# Reshaping a minibinder for a GNAT acetyltransferase

Our target is a bacterial acetyltransferase of the GNAT family.

Target sequence: MGRELVIHALSRAKDLGVRRVGIGMIAQDTELKDWYRRIGFTEGETKAFPHLPFGVTFMSYDLEKGMPKSRY

Starting binder: MYYVQLRIKGETFRRRIPDKNAEAYRAAAKYRQKVKGVDFIAGIGVYLEKDGEIIVDKEIMLLFLLANPNAPEPENLKEYLDAPREISVVKEN

Predicted complex (target, then binder):
Amino acid sequence: MGRELVIHALSRAKDLGVRRVGIGMIAQDTELKDWYRRIGFTEGETKAFPHLPFGVTFMSYDLEKGMPKSRY
Amino acid sequence: MYYVQLRIKGETFRRRIPDKNAEAYRAAAKYRQKVKGVDFIAGIGVYLEKDGEIIVDKEIMLLFLLANPNAPEPENLKEYLDAPREISVVKEN
């Protein structure tokens, strides 16, 4: 399941000593934002960039708060 | 119905996207853009903060590129790390 891929990525990031994992995504894709929020990501700023026809929303996960709950 | 699609090692991974977002995802697939110095691929950019700096990890980037609510977990992830990627938007009626 896709949630498990994110948990795998976060676990590897923690093993590498990463403090925070951020992702940028297409701002109008609210379903994807909601999905990442349910995993435990926090929504940050949304920015426009000159050569992109879409806004970019940045979301992040603070690894010091622990790993997301596993689902099986 | 629209999908953003990744082809890698002869396999297809895709994520359904809302029709209203198809143009944005087509642009994202067509342009490889750097956002904050990190490749923004298929509408996804990944940033790893360590010791006040941004680092890059190929496995983590691949995992986020594949991730979506219904994505299956590939069995041989490491074989995909350096494989060529083809990204497109596909419409299916």

Every structure and outcome we discuss is computed, not measured.

## 1. Leu48Glu

Our first change, Leu48Glu, is predicted to hurt binding badly. Leu48, on the binder's third strand, rests against the target's Val18 and Val21, whereas glutamate reaches only Val18. A charge is probably unwelcome on this greasy patch. The starting design remains our parent sequence, the one we build on.

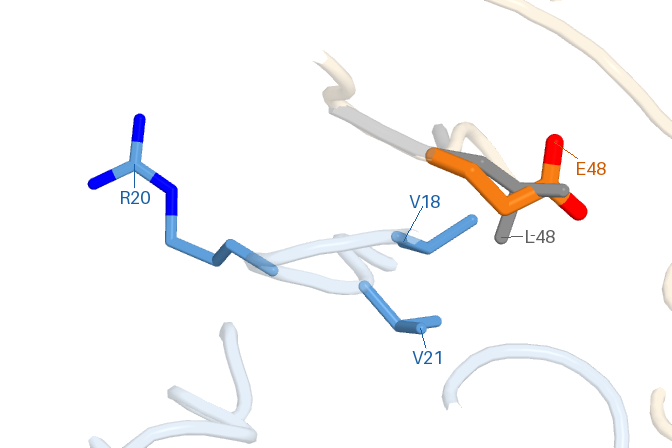
Leu48Glu, with the old side chain in gray, the new one in orange, and target residues Val18, Arg20 and Val21 in blue. Here and below, any dashes link polar atoms that lie close in one sampled model; some don't hold up in repeat predictions, and the text doesn't count them.

## 2. Gly45Ala

Carrying Gly45Ala, the modelled complex appears more stable than that of the parent sequence. On the same strand, either residue makes a backbone hydrogen bond to target Gly24, while a few contacts come and go elsewhere. Alanine gains no partner of its own, so perhaps it steadies a strand that glycine leaves flexible. We keep it.

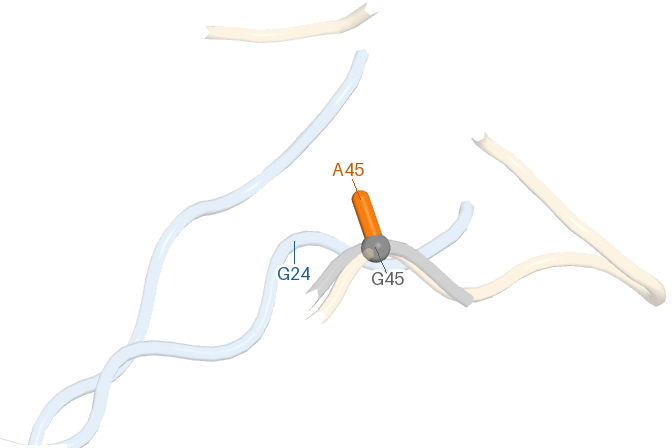
Gly45Ala beside the target's Gly24.

## 3. Arg15Tyr/Leu48Val

After Arg15Tyr/Leu48Val, predicted binding is far worse than that of the parent sequence. Arg15, on the binder's second strand, forms a salt bridge with target Asp29, but tyrosine finds no lasting partner. Valine at 48 still meets target Val18 and Val21. We might suspect the missing bridge, though the shorter valine could also matter. We keep neither.

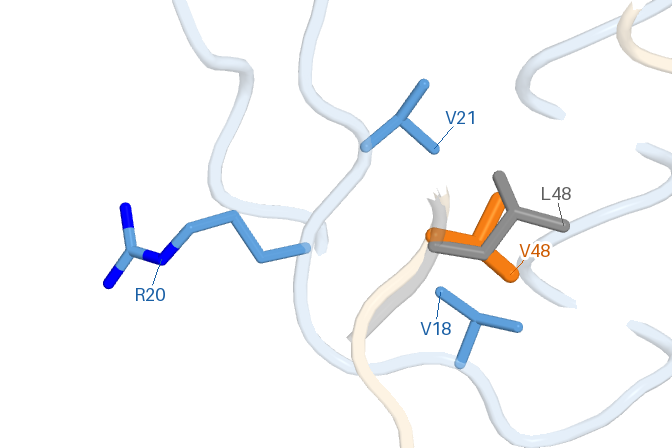
Leu48Val with target residues Val18, Arg20 and Val21.

## 4. Ala45Val/Glu49Gln

In the Ala45Val/Glu49Gln mutant, the binder's computed hold is essentially unchanged. Valine adds packing against target Gly24, and glutamine gives up a salt bridge to target Arg20. Notice that both strand positions retain their backbone hydrogen bonds. Either the two effects cancel or neither matters much, and the parent sequence stays.

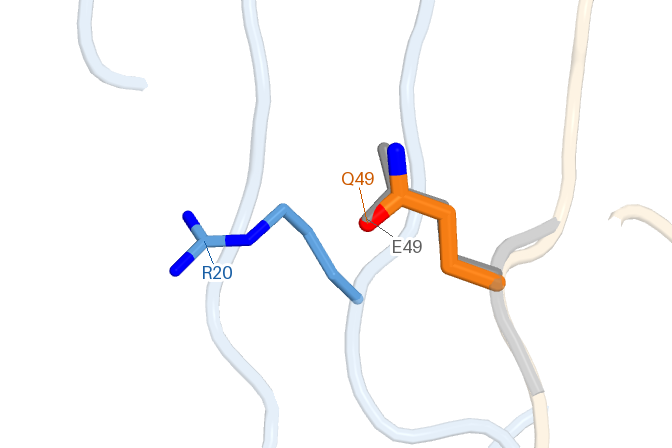
Glu49Gln next to the target's Arg20.

## 5. Glu59Ser/Leu77Gln

Should we adopt Glu59Ser/Leu77Gln, the target is expected to be held much more weakly. In the binder's second helix, serine reduces a salt bridge with target Arg12 to a hydrogen bond, and the binder's Asp57 loses its bridge to that arginine too. Gln77, in the third helix, picks up target Leu5. Leaving Arg12 without its two acidic partners is a plausible cost, and we drop the pair.

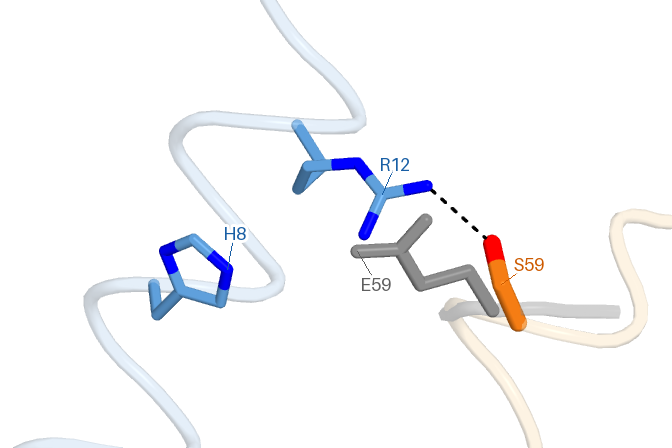
Glu59Ser with the target's His8 and Arg12.

## 6. Pro18Leu/Ala24Leu

Pro18Leu/Ala24Leu seems not to matter for predicted binding. Leucine at loop position 18 leans on target Glu31, which proline only grazes. In the first helix, Leu24 keeps alanine's contacts with target Ile26 and Phe54 and adds Gln28 and Pro53. So there is room here, but filling it brings no clear reward, and we leave both behind.

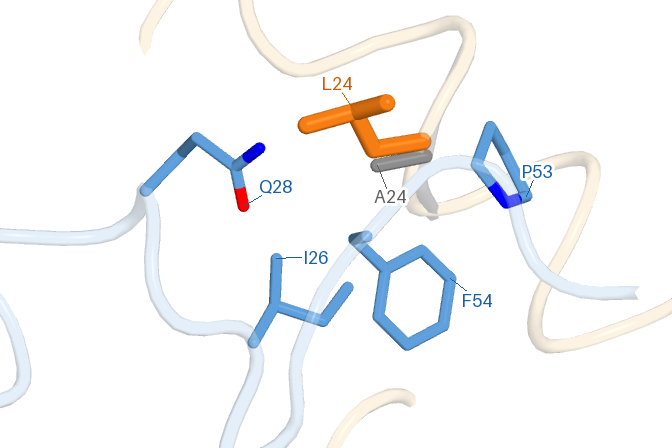
Ala24Leu among target residues Ile26, Gln28, Pro53 and Phe54.

## 7. Asn21Met/Tyr25Trp

With Asn21Met/Tyr25Trp, the predicted complex appears far less stable. In the parent sequence, these first-helix residues both make hydrogen bonds, Asn21 to target Gln28 and Tyr25 to target Asp29. The mutant cannot be placed reliably on the target, so we have no new contacts to read. Lost hydrogen bonds and tryptophan's bulk are only guesses. We discard it.

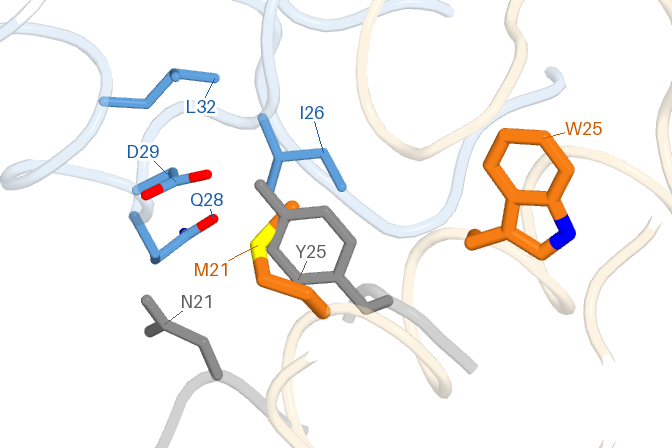
Asn21Met and Tyr25Trp with target residues Ile26, Gln28, Asp29 and Leu32.

## 8. Ala27Tyr/Glu53Lys

Binding after Ala27Tyr/Glu53Lys is predicted to be better than that of the parent sequence. Ala27, in the first helix, touches only target Pro53. Tyrosine lies against both Pro53 and Phe54 and hydrogen-bonds to the backbone of target His51. The binder's loop position 53 has no stable contact before or after. A ring with a polar tip suits this target loop, making tyrosine the likelier contributor, although we never see it alone. Both changes go forward.

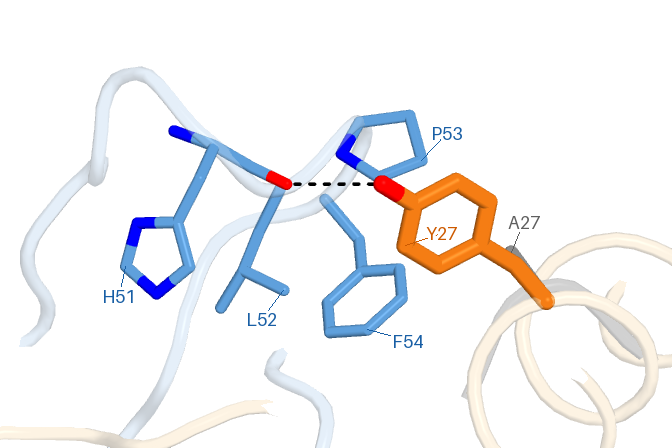
Ala27Tyr beside the target's His51, Leu52, Pro53 and Phe54.

## 9. Leu62Met/Glu73Met

The Leu62Met/Glu73Met mutant has about the same modelled grip as the parent sequence. Position 62, in the second helix, stays out of contact. At loop position 73, methionine removes a negative charge near target Glu4 and settles against Glu4, Leu5 and His8. That sounds attractive, and the contacts don't explain why it earns nothing. We take neither change.

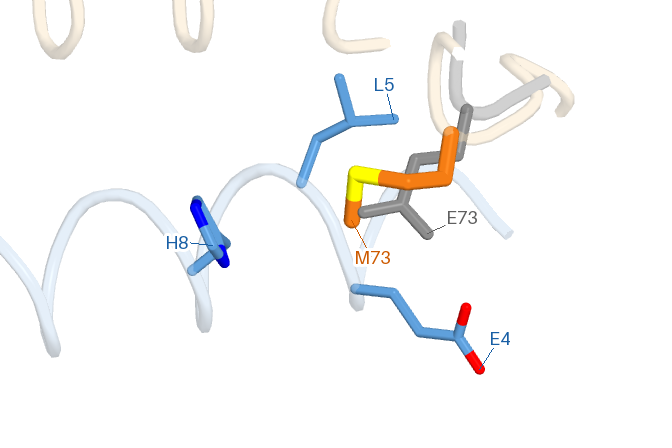
Glu73Met with target residues Glu4, Leu5 and His8.

## 10. Glu73Arg

If we adopt Glu73Arg, the target is predicted to be held about equally tightly. Arginine could in principle pair with target Glu4, yet it only brushes that residue and the nearby Leu5 and His8. Together with the methionine result, this suggests that position 73 bears little load. Glutamate stays.

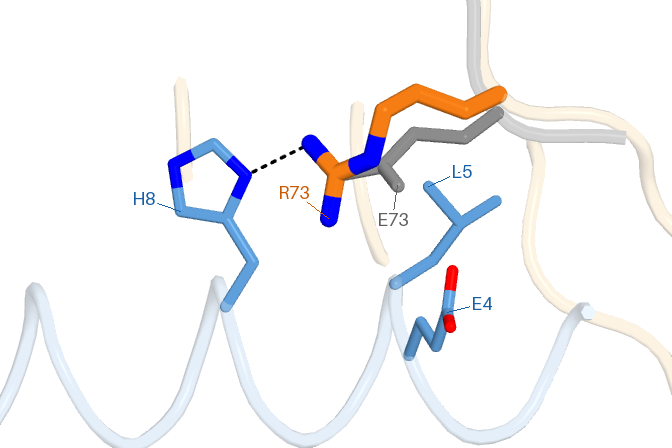
Glu73Arg near the target's Glu4, Leu5 and His8.

## 11. Ala67Ile/Leu77Met

Ala67Ile/Leu77Met seems to hurt computed binding. Just after the second helix, isoleucine retains alanine's contacts with target Leu5 and Trp35 and adds Val6. Met77 loses leucine's glancing touch on target His8. Some packing disappears elsewhere, so the branched isoleucine may be nudging the binder out of position. The parent sequence stands.

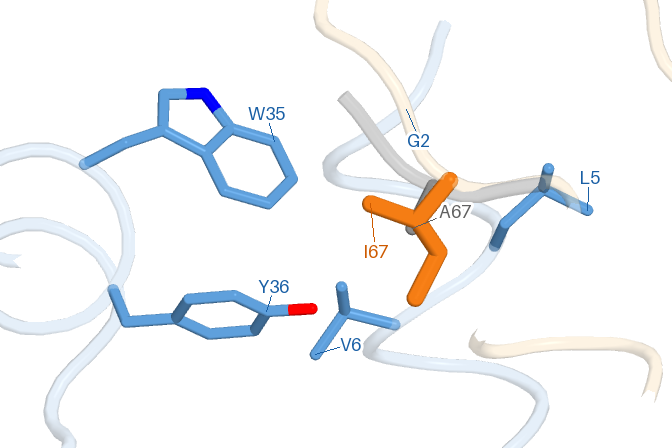
Ala67Ile among target residues Gly2, Leu5, Val6, Trp35 and Tyr36.

## 12. Leu63Gln/Ala67Tyr

Carrying Leu63Gln/Ala67Tyr, the modelled complex looks less stable than that of the parent sequence. Leu63, in the second helix, covers target His8 and Ala9, while glutamine retains only Ala9. Tyr67 keeps target Trp35 but trades Leu5 for Gly2. Polarity at 63, bulk at 67, or both could be responsible, and we set the pair aside.

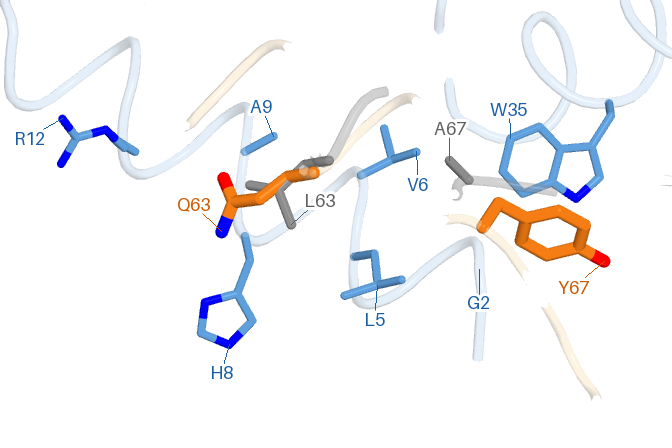
Leu63Gln and Ala67Tyr with target residues including Gly2, Leu5, His8, Ala9 and Trp35.

## 13. Tyr25Phe/Ile44Leu

After Tyr25Phe/Ile44Leu, computed binding falls far below that of the parent sequence. Phenylalanine still sits against target Ile26 and Asp29, but without a hydroxyl it cannot hydrogen-bond to the aspartate. On the third strand, Ile44 nestles against target Ile23, which leucine merely skims. Both changes look conservative, yet each removes something specific, and we cannot divide the blame. Neither is kept.

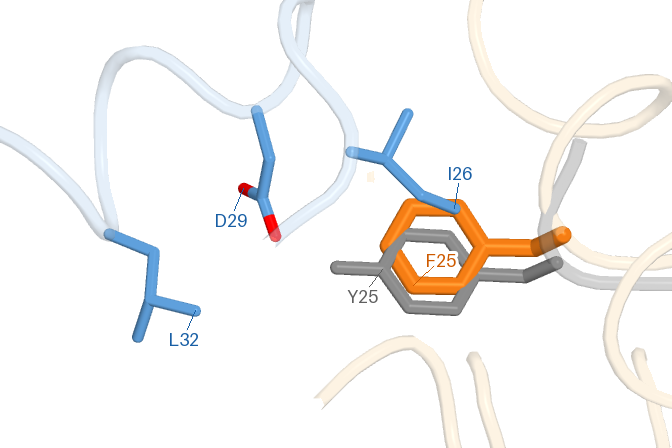
Tyr25Phe beside the target's Ile26, Asp29 and Leu32.

## 14. Arg15Ala/Asp57Thr

In the Arg15Ala/Asp57Thr mutant, the predicted hold on the target is much weaker. Alanine gives up the salt bridge to target Asp29 and the packing against Leu32. Threonine, in the loop before the second helix, loses the bridge to target Arg12 and hardly reaches Leu16. Again, broken charge pairs accompany a large loss, which suggests that they matter. We stay with the parent sequence.

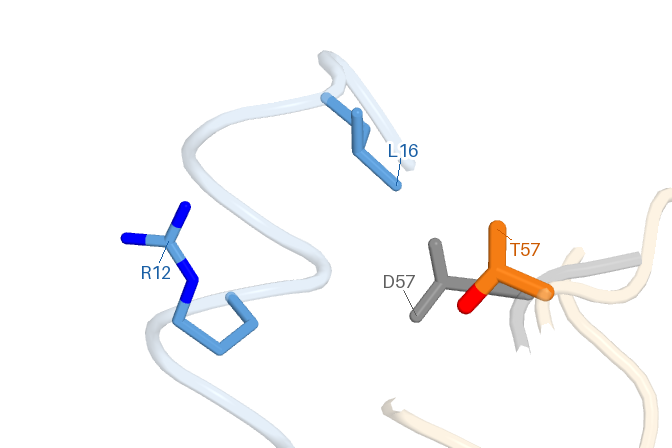
Asp57Thr with target residues Arg12 and Leu16.

## 15. Glu49Tyr/Asn68His

Should Glu49Tyr/Asn68His be adopted, the target is expected to be held more tightly. Tyrosine preserves the strand's backbone hydrogen bonds to target Arg19 and Arg20 and still lies against Arg20, though the salt bridge is gone. In the loop, His68 just grazes target Gly2 and Trp35, as asparagine does. An aromatic ring may pack well along arginine, but the contacts don't settle the cause. We keep both.

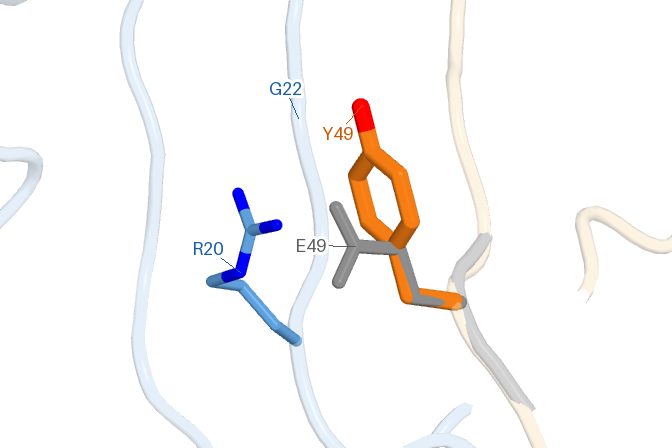
Glu49Tyr next to the target's Arg20 and Gly22.

## 16. Phe64Tyr

Phe64Tyr is predicted to hurt binding. From the second helix, either ring enters the same pocket, lined by target Val6, Ala9, Val21, Ile23, Tyr36 and Phe41. The residues differ only by a hydroxyl, so the likely penalty is burying a polar group in oily surroundings. Phenylalanine stays.

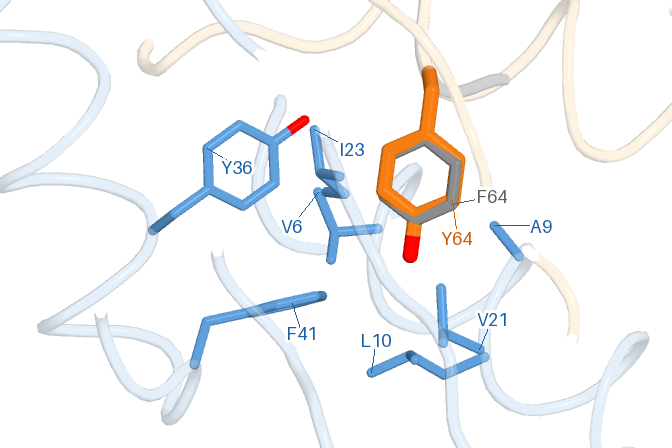
Phe64Tyr among target residues Val6, Ala9, Leu10, Val21, Ile23, Tyr36 and Phe41.

## What this target wants

Our best design carries Ala27Tyr/Gly45Ala/Glu49Tyr/Glu53Lys/Asn68His. It is predicted to bind far better than the starting binder, with a confidently modelled interface.

Final binder: MYYVQLRIKGETFRRRIPDKNAEAYRYAAKYRQKVKGVDFIAGIAVYLYKDGKIIVDKEIMLLFLLAHPNAPEPENLKEYLDAPREISVVKEN

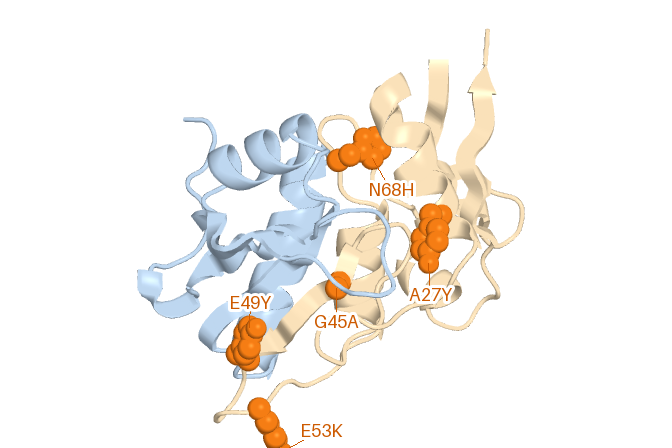
The whole final complex, with the target in pale blue, the binder in pale orange, and side chains that differ from the start as orange spheres.

So what do the predictions favor? At the center is a binder strand that pairs its backbone with the target's through positions 45, 47 and 49. Alanine beats glycine at 45, isoleucine and leucine supply hydrophobic packing at 44 and 48, and position 49 needs no charge, with tyrosine doing well alongside His68.

On one flank, the predictions favor phenylalanine at 64 in the hydrophobic pocket, leucine at 63, a small residue at 67, and acids at 57 and 59 facing target Arg12. On the other, they favor the binder's Arg15 and Tyr25 meeting target Asp29, and tyrosine at 27 against target Pro53 and Phe54. Most of these preferences come from paired changes, so we hold them more loosely than those at 45, 48 and 64.

The predictions warn against a negative charge at 48, a hydroxyl at 64, and stripping target Arg12 or Asp29 of their partners. And as positions 24 and 73 show, more contact need not mean tighter predicted binding.